# Substitutions in a minibinder against a YbjN domain-containing protein

The target is a YbjN domain-containing protein from Gleimia hominis.

Target sequence: MSVKEVTKPRVNKVLKELNVDPIAAEDGSLVAQYVDALISVSVEEHSVIVSTVWRGLFRERADVDKLLPFVNSLNEMFATGRVVATEDKEKSMIVIQSLPIATGLTDSQLKASLQAMLVTSSQLCDEAAARFPHLITWKKD

Starting binder sequence: QRRRRRREIRFQIAIIERWIKLWEEYSEAAEERLEKKAEDSGDSEELRRRLERMRAANEEQIDAFKGILEELREEEEALEQ

All structures and effects described here are computational predictions, not measurements.

Step 1. The starting binder, the first reference for comparison, receives p.Glu25Phe/p.Ile68Val. Its Glu25, in helix 1, packs against target Ala25 and the like-charged Glu26, hydrogen-bonding to the latter's backbone. Ile68, in helix 2, grazes target Leu57. The pair appears highly detrimental to predicted binding and is dropped. No reliable complex emerges. Phenylalanine cannot make the side-chain hydrogen bond, but either substitution could be responsible.

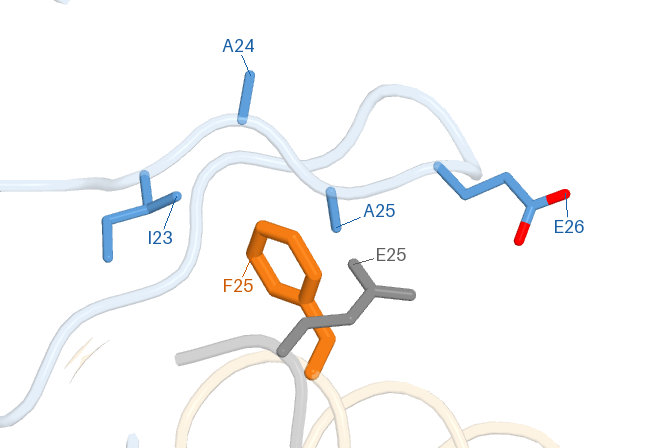
Binder p.Glu25Phe near target Ala25 and Glu26, with the old side chain gray, the new one orange and target residues blue. Here and below, any dashes link polar atoms that lie close in one sampled model; some don't hold up in repeat predictions, and the text doesn't count them.

Step 2. In p.Glu71Lys/p.Glu75Asp, both on helix 2, Glu71 starts near the like charge of target Glu90, while Glu75 has no lasting partner. The predicted interaction is essentially undisturbed, and the reference stays. Lys71 and Asp75 form salt bridges with target Glu90 and Lys89, respectively, but a bridge from binder Arg53 to target Asp141 disappears. Exposed charge pairs may add little when water competes for them.

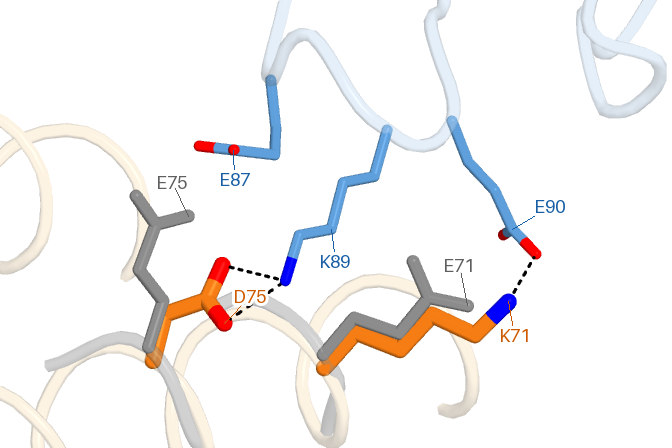
Binder p.Glu71Lys/p.Glu75Asp with target Glu87, Lys89 and Glu90.

Step 3. Next comes p.Glu25Gln/p.Ala64His/p.Phe65His/p.Glu75Arg. Glu25 adjoins target Glu26, Ala64 and Phe65 pack against target Leu57 and Val53, respectively, and Glu75 is unpaired. The set pushes predicted binding sharply upward and becomes the reference. Gln25 keeps the backbone hydrogen bond and replaces repulsion with another bond to Glu26. His64 hydrogen-bonds to target Glu90 and the Lys91 backbone, His65 bonds to target Ser92, and Arg75 pairs with target Glu87. A better polar match to these acidic loops probably helps, though no substitution can be credited alone.

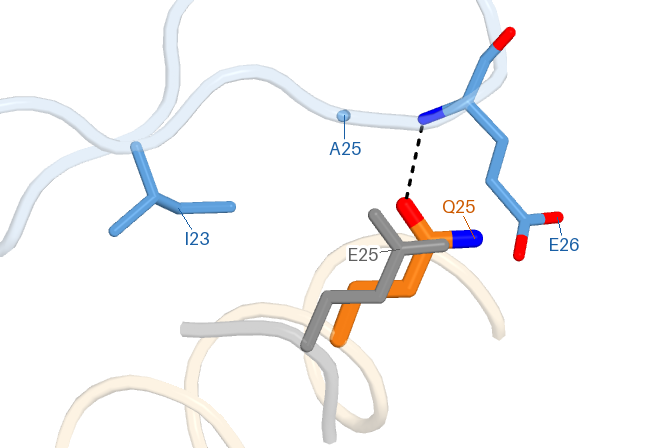
Binder p.Glu25Gln with target Ile23, Ala25 and Glu26.

Step 4. The substitutions p.Tyr26Phe/p.Arg33Leu lie on helix 1. Tyr26 rests on target Val31, Ala32, Gln33 and Leu38. Arg33 forms a salt bridge with target Asp21 and hydrogen-bonds to the Asp21 and Pro22 backbone. The variant shows a large predicted affinity loss and is discarded. It has no dependable pose. Leucine cannot replace arginine's polar bonds, although the missing tyrosine hydroxyl may also matter.

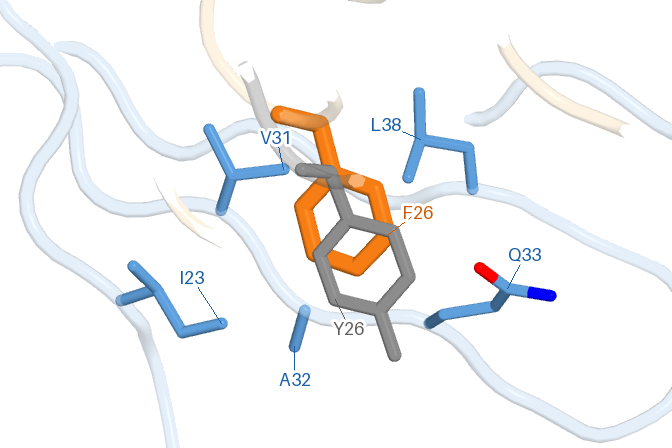
Binder p.Tyr26Phe with target Val31, Ala32, Gln33 and Leu38.

Step 5. With p.Trp19Asn/p.His64Phe, both helices change. Trp19 covers target Leu38, Ile39, Ser40, Ser51 and Val53, while His64 packs on target Leu57 and bonds to Glu90 and Lys91. Bearing these substitutions, the binder is predicted to bind less strongly, so neither is kept. Asn19 only brushes target Val53 and Ile94, and Phe64 packs against target Leu57, Arg59 and Lys91 without hydrogen bonds. Both lost burial and lost polar contacts could contribute.

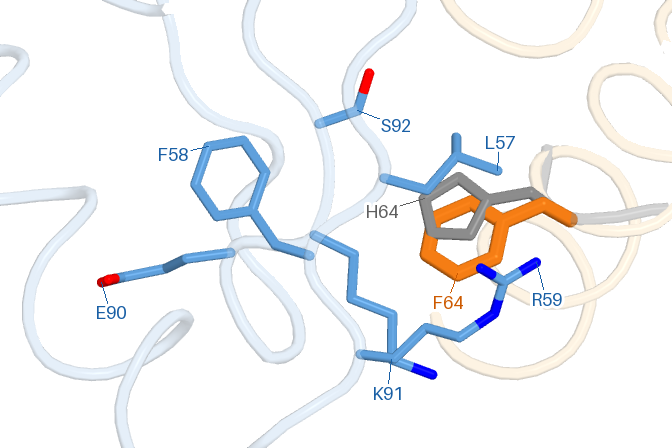
Binder p.His64Phe with target Leu57, Arg59, Glu90 and Lys91.

Step 6. On its own, p.Arg33Phe replaces the arginine that engages target Asp21 and Pro22. It appears severely detrimental to modelled binding and is rejected. The binder finds no convincing placement. As in step 4, a nonpolar side chain faces a carboxylate and backbone carbonyls, suggesting that this loop needs a positively charged hydrogen-bond donor.

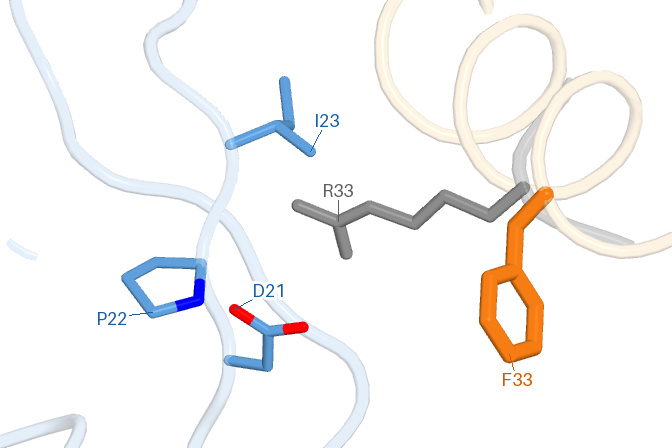
Binder p.Arg33Phe, overlaid on the reference pose, with target Asp21, Pro22 and Ile23.

Step 7. The next set is p.Arg18Met/p.Trp23Phe/p.Glu60Lys/p.Glu71Tyr. On the target, Arg18 engages Asp27, Ser29, Ser40 and Ser42, and Trp23 packs against Leu38 and Arg55. Glu60 pairs with target Arg59, while Glu71 bonds to the backbone of target Lys89 and Glu90. Due to these substitutions, the predicted interaction is badly undermined, and the reference stands. No trustworthy pose remains. Losing Arg18's network and placing lysine beside Arg59 are plausible causes.

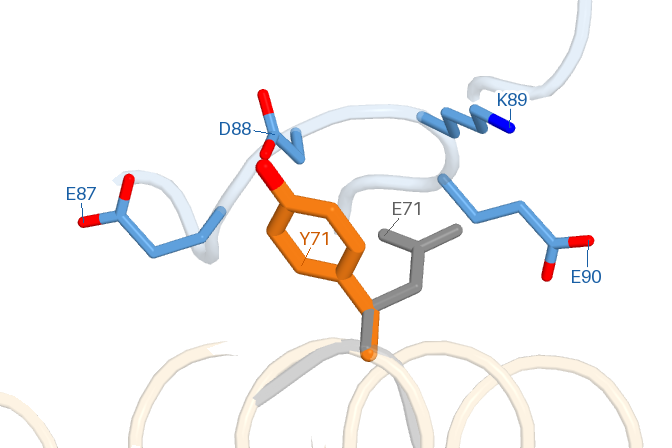
Binder p.Glu71Tyr, overlaid on the reference pose, with target Asp88, Lys89 and Glu90.

Step 8. In helix 1, p.Leu22Lys replaces a leucine resting on target Val31. It pushes predicted binding steeply downward and is not retained. Lys22 still touches Val31, forms a salt bridge with target Asp27 and bonds to target Ser29 and Ser40. However, binder Arg18 loses Asp27, Ser40 and Ser42. The neighboring positive charges probably compete for one site, so the new bonds come at the expense of existing ones.

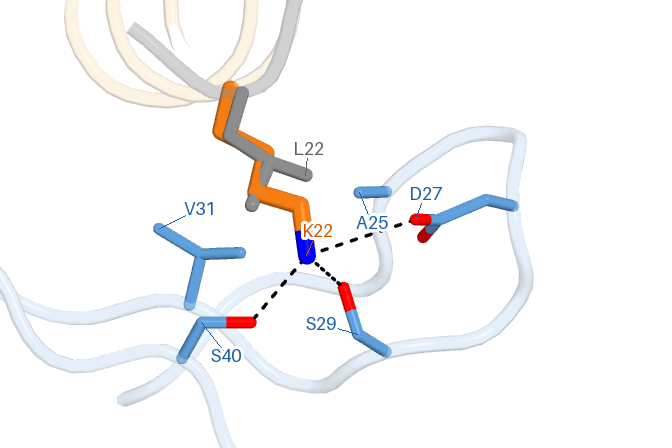
Binder p.Leu22Lys with target Asp27, Ser29, Val31 and Ser40.

Step 9. The set p.Trp23Asp/p.Gln25Glu/p.Glu60Asp/p.His64Asp alters residues touching target Leu38, Glu26, Arg59 and Glu90, respectively. The result is a large predicted affinity loss, and the set is abandoned. The complex cannot be modelled with confidence. Glu25 and Asp64 would face target acids, and Asp23 would bring charge to a nonpolar patch, so several mismatches may combine.

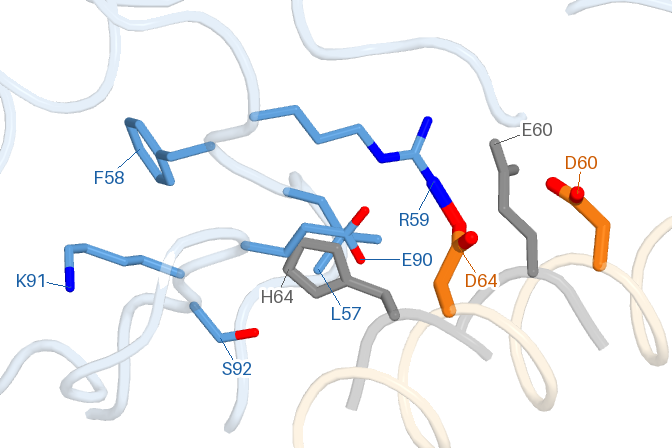
Binder p.Glu60Asp/p.His64Asp with target Leu57, Arg59, Glu90 and Lys91.

Step 10. In helix 2, p.Glu60Trp replaces a glutamate that packs on target Leu57 and pairs with Arg59. Bearing this substitution, the binder is expected to bind far less strongly, and Glu60 stays. No credible pose is found. The lost salt bridge, the indole's bulk, or both may be responsible.

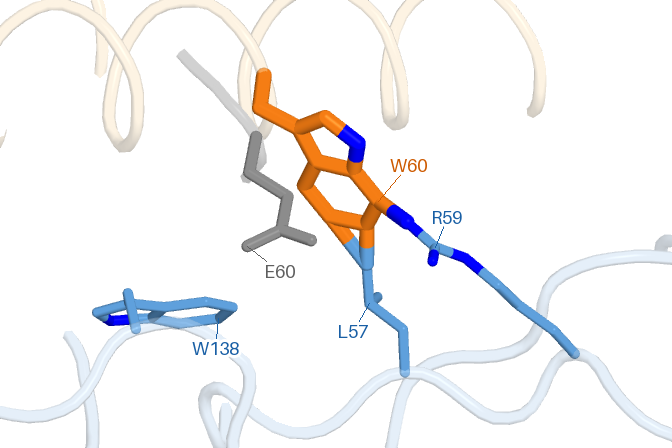
Binder p.Glu60Trp with target Leu57, Arg59 and Trp138.

Step 11. In p.Arg18Asn/p.Gln25Gly/p.Gln61Ile/p.His65Leu, the original residues hydrogen-bond to the target: Arg18 to the serines near Asp27, Gln25 to Glu26, Gln61 to the Arg55 backbone and His65 to Ser92. The combination appears strongly detrimental to predicted binding and is set aside. Its pose is unresolved. Shorter or nonpolar replacements probably forfeit these bonds, and glycine may weaken the helix.

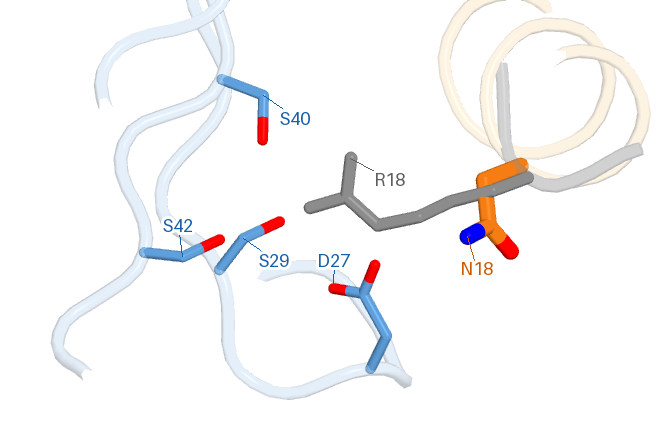
Binder p.Arg18Asn, overlaid on the reference pose, with target Asp27, Ser29, Ser40 and Ser42.

Step 12. The single substitution p.Trp23Met replaces the ring lying against target Leu38 and Arg55. Due to this change, the predicted interaction is reinforced, and the variant becomes the reference. Met23 packs on target Val53. Binder Trp19 gains a hydrogen bond to target Ser51, and His65 and Ile68 settle against target Ser92, although His64 loses its bond to target Glu90. A slimmer, flexible hydrophobic side chain may let both helices seat better.

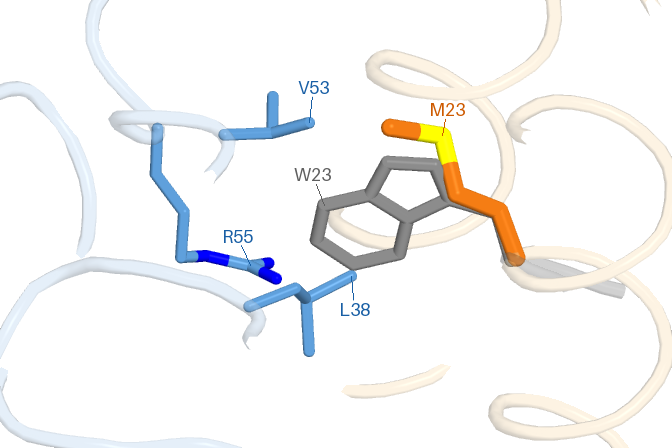
Binder p.Trp23Met with target Leu38, Val53 and Arg55.

Step 13. Now the binder receives p.Tyr26Phe/p.Ala29Lys/p.Glu60Met/p.His64Leu. Tyr26 and Ala29 both touch target Ile23, Glu60 pairs with target Arg59, and His64 bonds to the target Lys91 backbone. The set pushes predicted binding far downward, leaving the reference unchanged. No firm placement results. Lysine may crowd Ile23, while methionine and leucine remove polar links, but these effects cannot be separated.

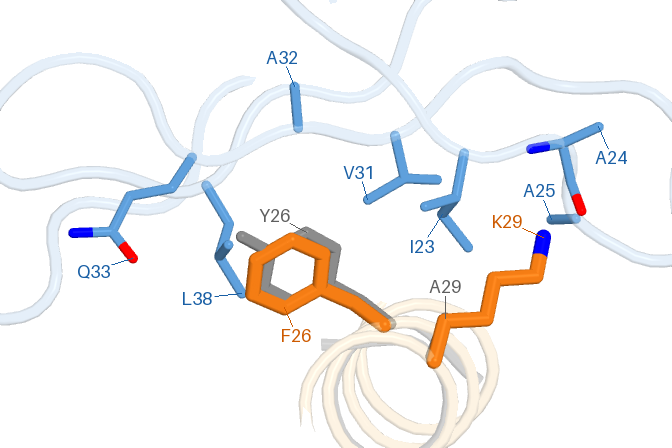
Binder p.Tyr26Phe/p.Ala29Lys, overlaid on the reference pose, with target Ile23, Val31 and Leu38.

Step 14. In p.Leu22Glu/p.Gln25Phe/p.Ala29Val/p.Asn58Ala, the first three positions contact target Val31, Glu26 and Ile23, respectively, while Asn58 skims target Arg55. The variant suffers a large predicted affinity loss and is dropped. Its binding mode is uncertain. Glu22 may repel target Asp27, and Phe25 again cannot bond to the Glu26 backbone.

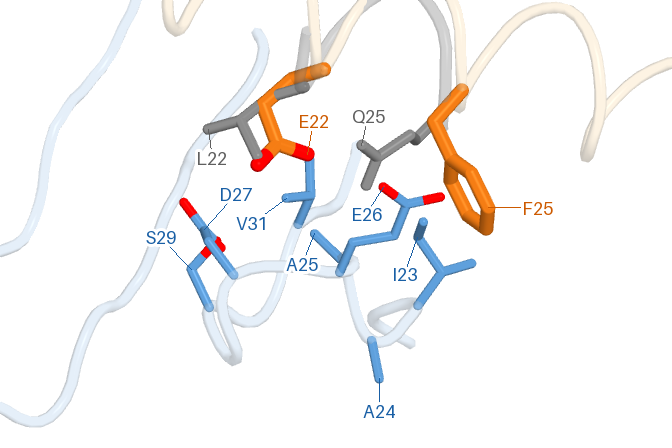
Binder p.Leu22Glu/p.Gln25Phe, overlaid on the reference pose, with target Glu26, Asp27 and Val31.

Step 15. The pair p.Leu22His/p.Gly67Arg replaces the leucine on target Val31 and a helix 2 glycine that hardly reaches target Glu90. Bearing both, the binder is predicted to bind more strongly and becomes the reference. His22 keeps the Val31 contact and hydrogen-bonds to target Asp27 and Ser40. Unlike lysine, histidine is mostly neutral, which may explain why binder Arg18 stays paired with Asp27. Arg67 forms a salt bridge with Glu90, despite approaching target Arg59. Either substitution, or both, could supply the gain.

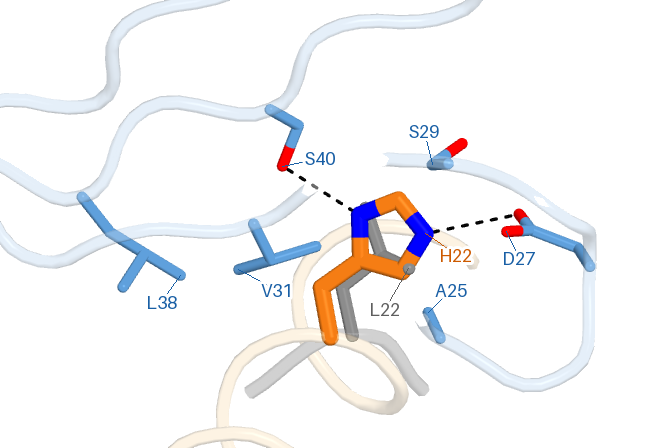
Binder p.Leu22His with target Asp27, Val31 and Ser40.

Step 16. In helix 2, p.Leu72Tyr replaces a leucine in faint contact with target Asp88. It appears highly detrimental to predicted binding and is rejected. Tyr72 bonds to the target Glu87 backbone, and binder Trp19 gains packing. However, binder Arg5, Glu8 and Gln12 lose contacts with target Glu87, Arg82 and Thr86, respectively. The larger ring may displace the beginning of helix 1.

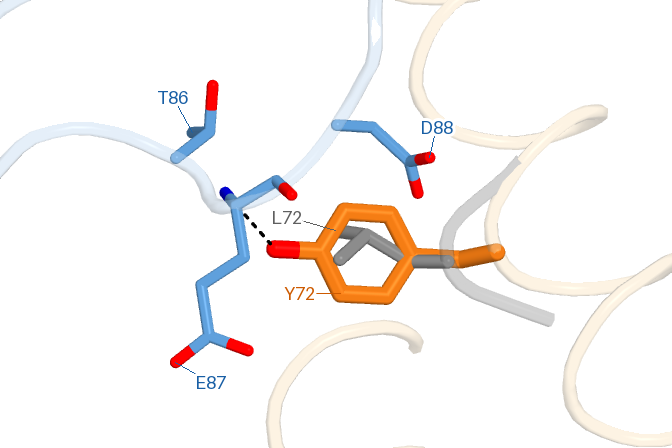
Binder p.Leu72Tyr with target Thr86, Glu87 and Asp88.

The best design is the reference from step 15, predicted to bind far better than the start, with a confidently modelled interface. It carries p.Leu22His/p.Trp23Met/p.Glu25Gln/p.Ala64His/p.Phe65His/p.Gly67Arg/p.Glu75Arg.

Final binder sequence: QRRRRRREIRFQIAIIERWIKHMEQYSEAAEERLEKKAEDSGDSEELRRRLERMRAANEEQIDHHKRILEELREREEALEQ

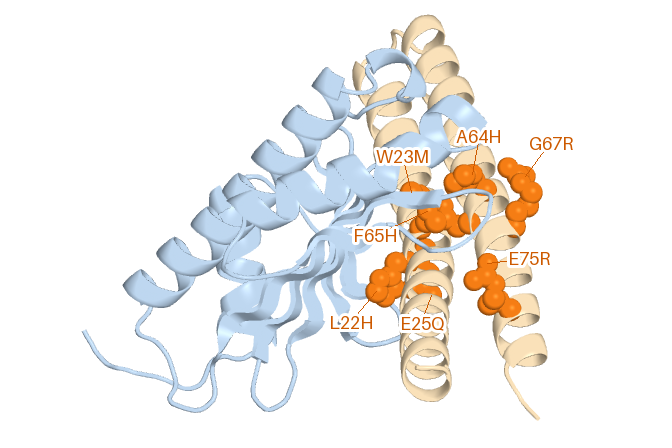
The final complex, with the target pale blue, the binder pale orange and side chains differing from the start as orange spheres.

For this target, the predictions favor a nonpolar center bordered by matched polar groups. On binder helix 1, aromatic Trp19 and Tyr26 and flexible Met23 cover the strand surface around target Val31, Leu38 and Val53, while small Ala29 meets target Ile23. Arg18 and Arg33 supply positive charge to target Asp27 and Asp21, and His22 and Gln25 provide neutral hydrogen bonding near target Asp27 and Glu26.

On helix 2, they favor acidic Glu60 opposite target Arg59, and polar Gln61, His64 and His65 against target Arg55, Lys91 and Ser92. Arg67 and Arg75 complement the target's acidic loop from Glu87 to Glu90. Many of these preferences rest on grouped substitutions and remain tentative.

The clearest choices to avoid, each predicted to be costly on its own, are lysine at binder position 22, phenylalanine at 33, tryptophan at 60 and tyrosine at 72. The predictions favor new contacts that leave the existing network in place.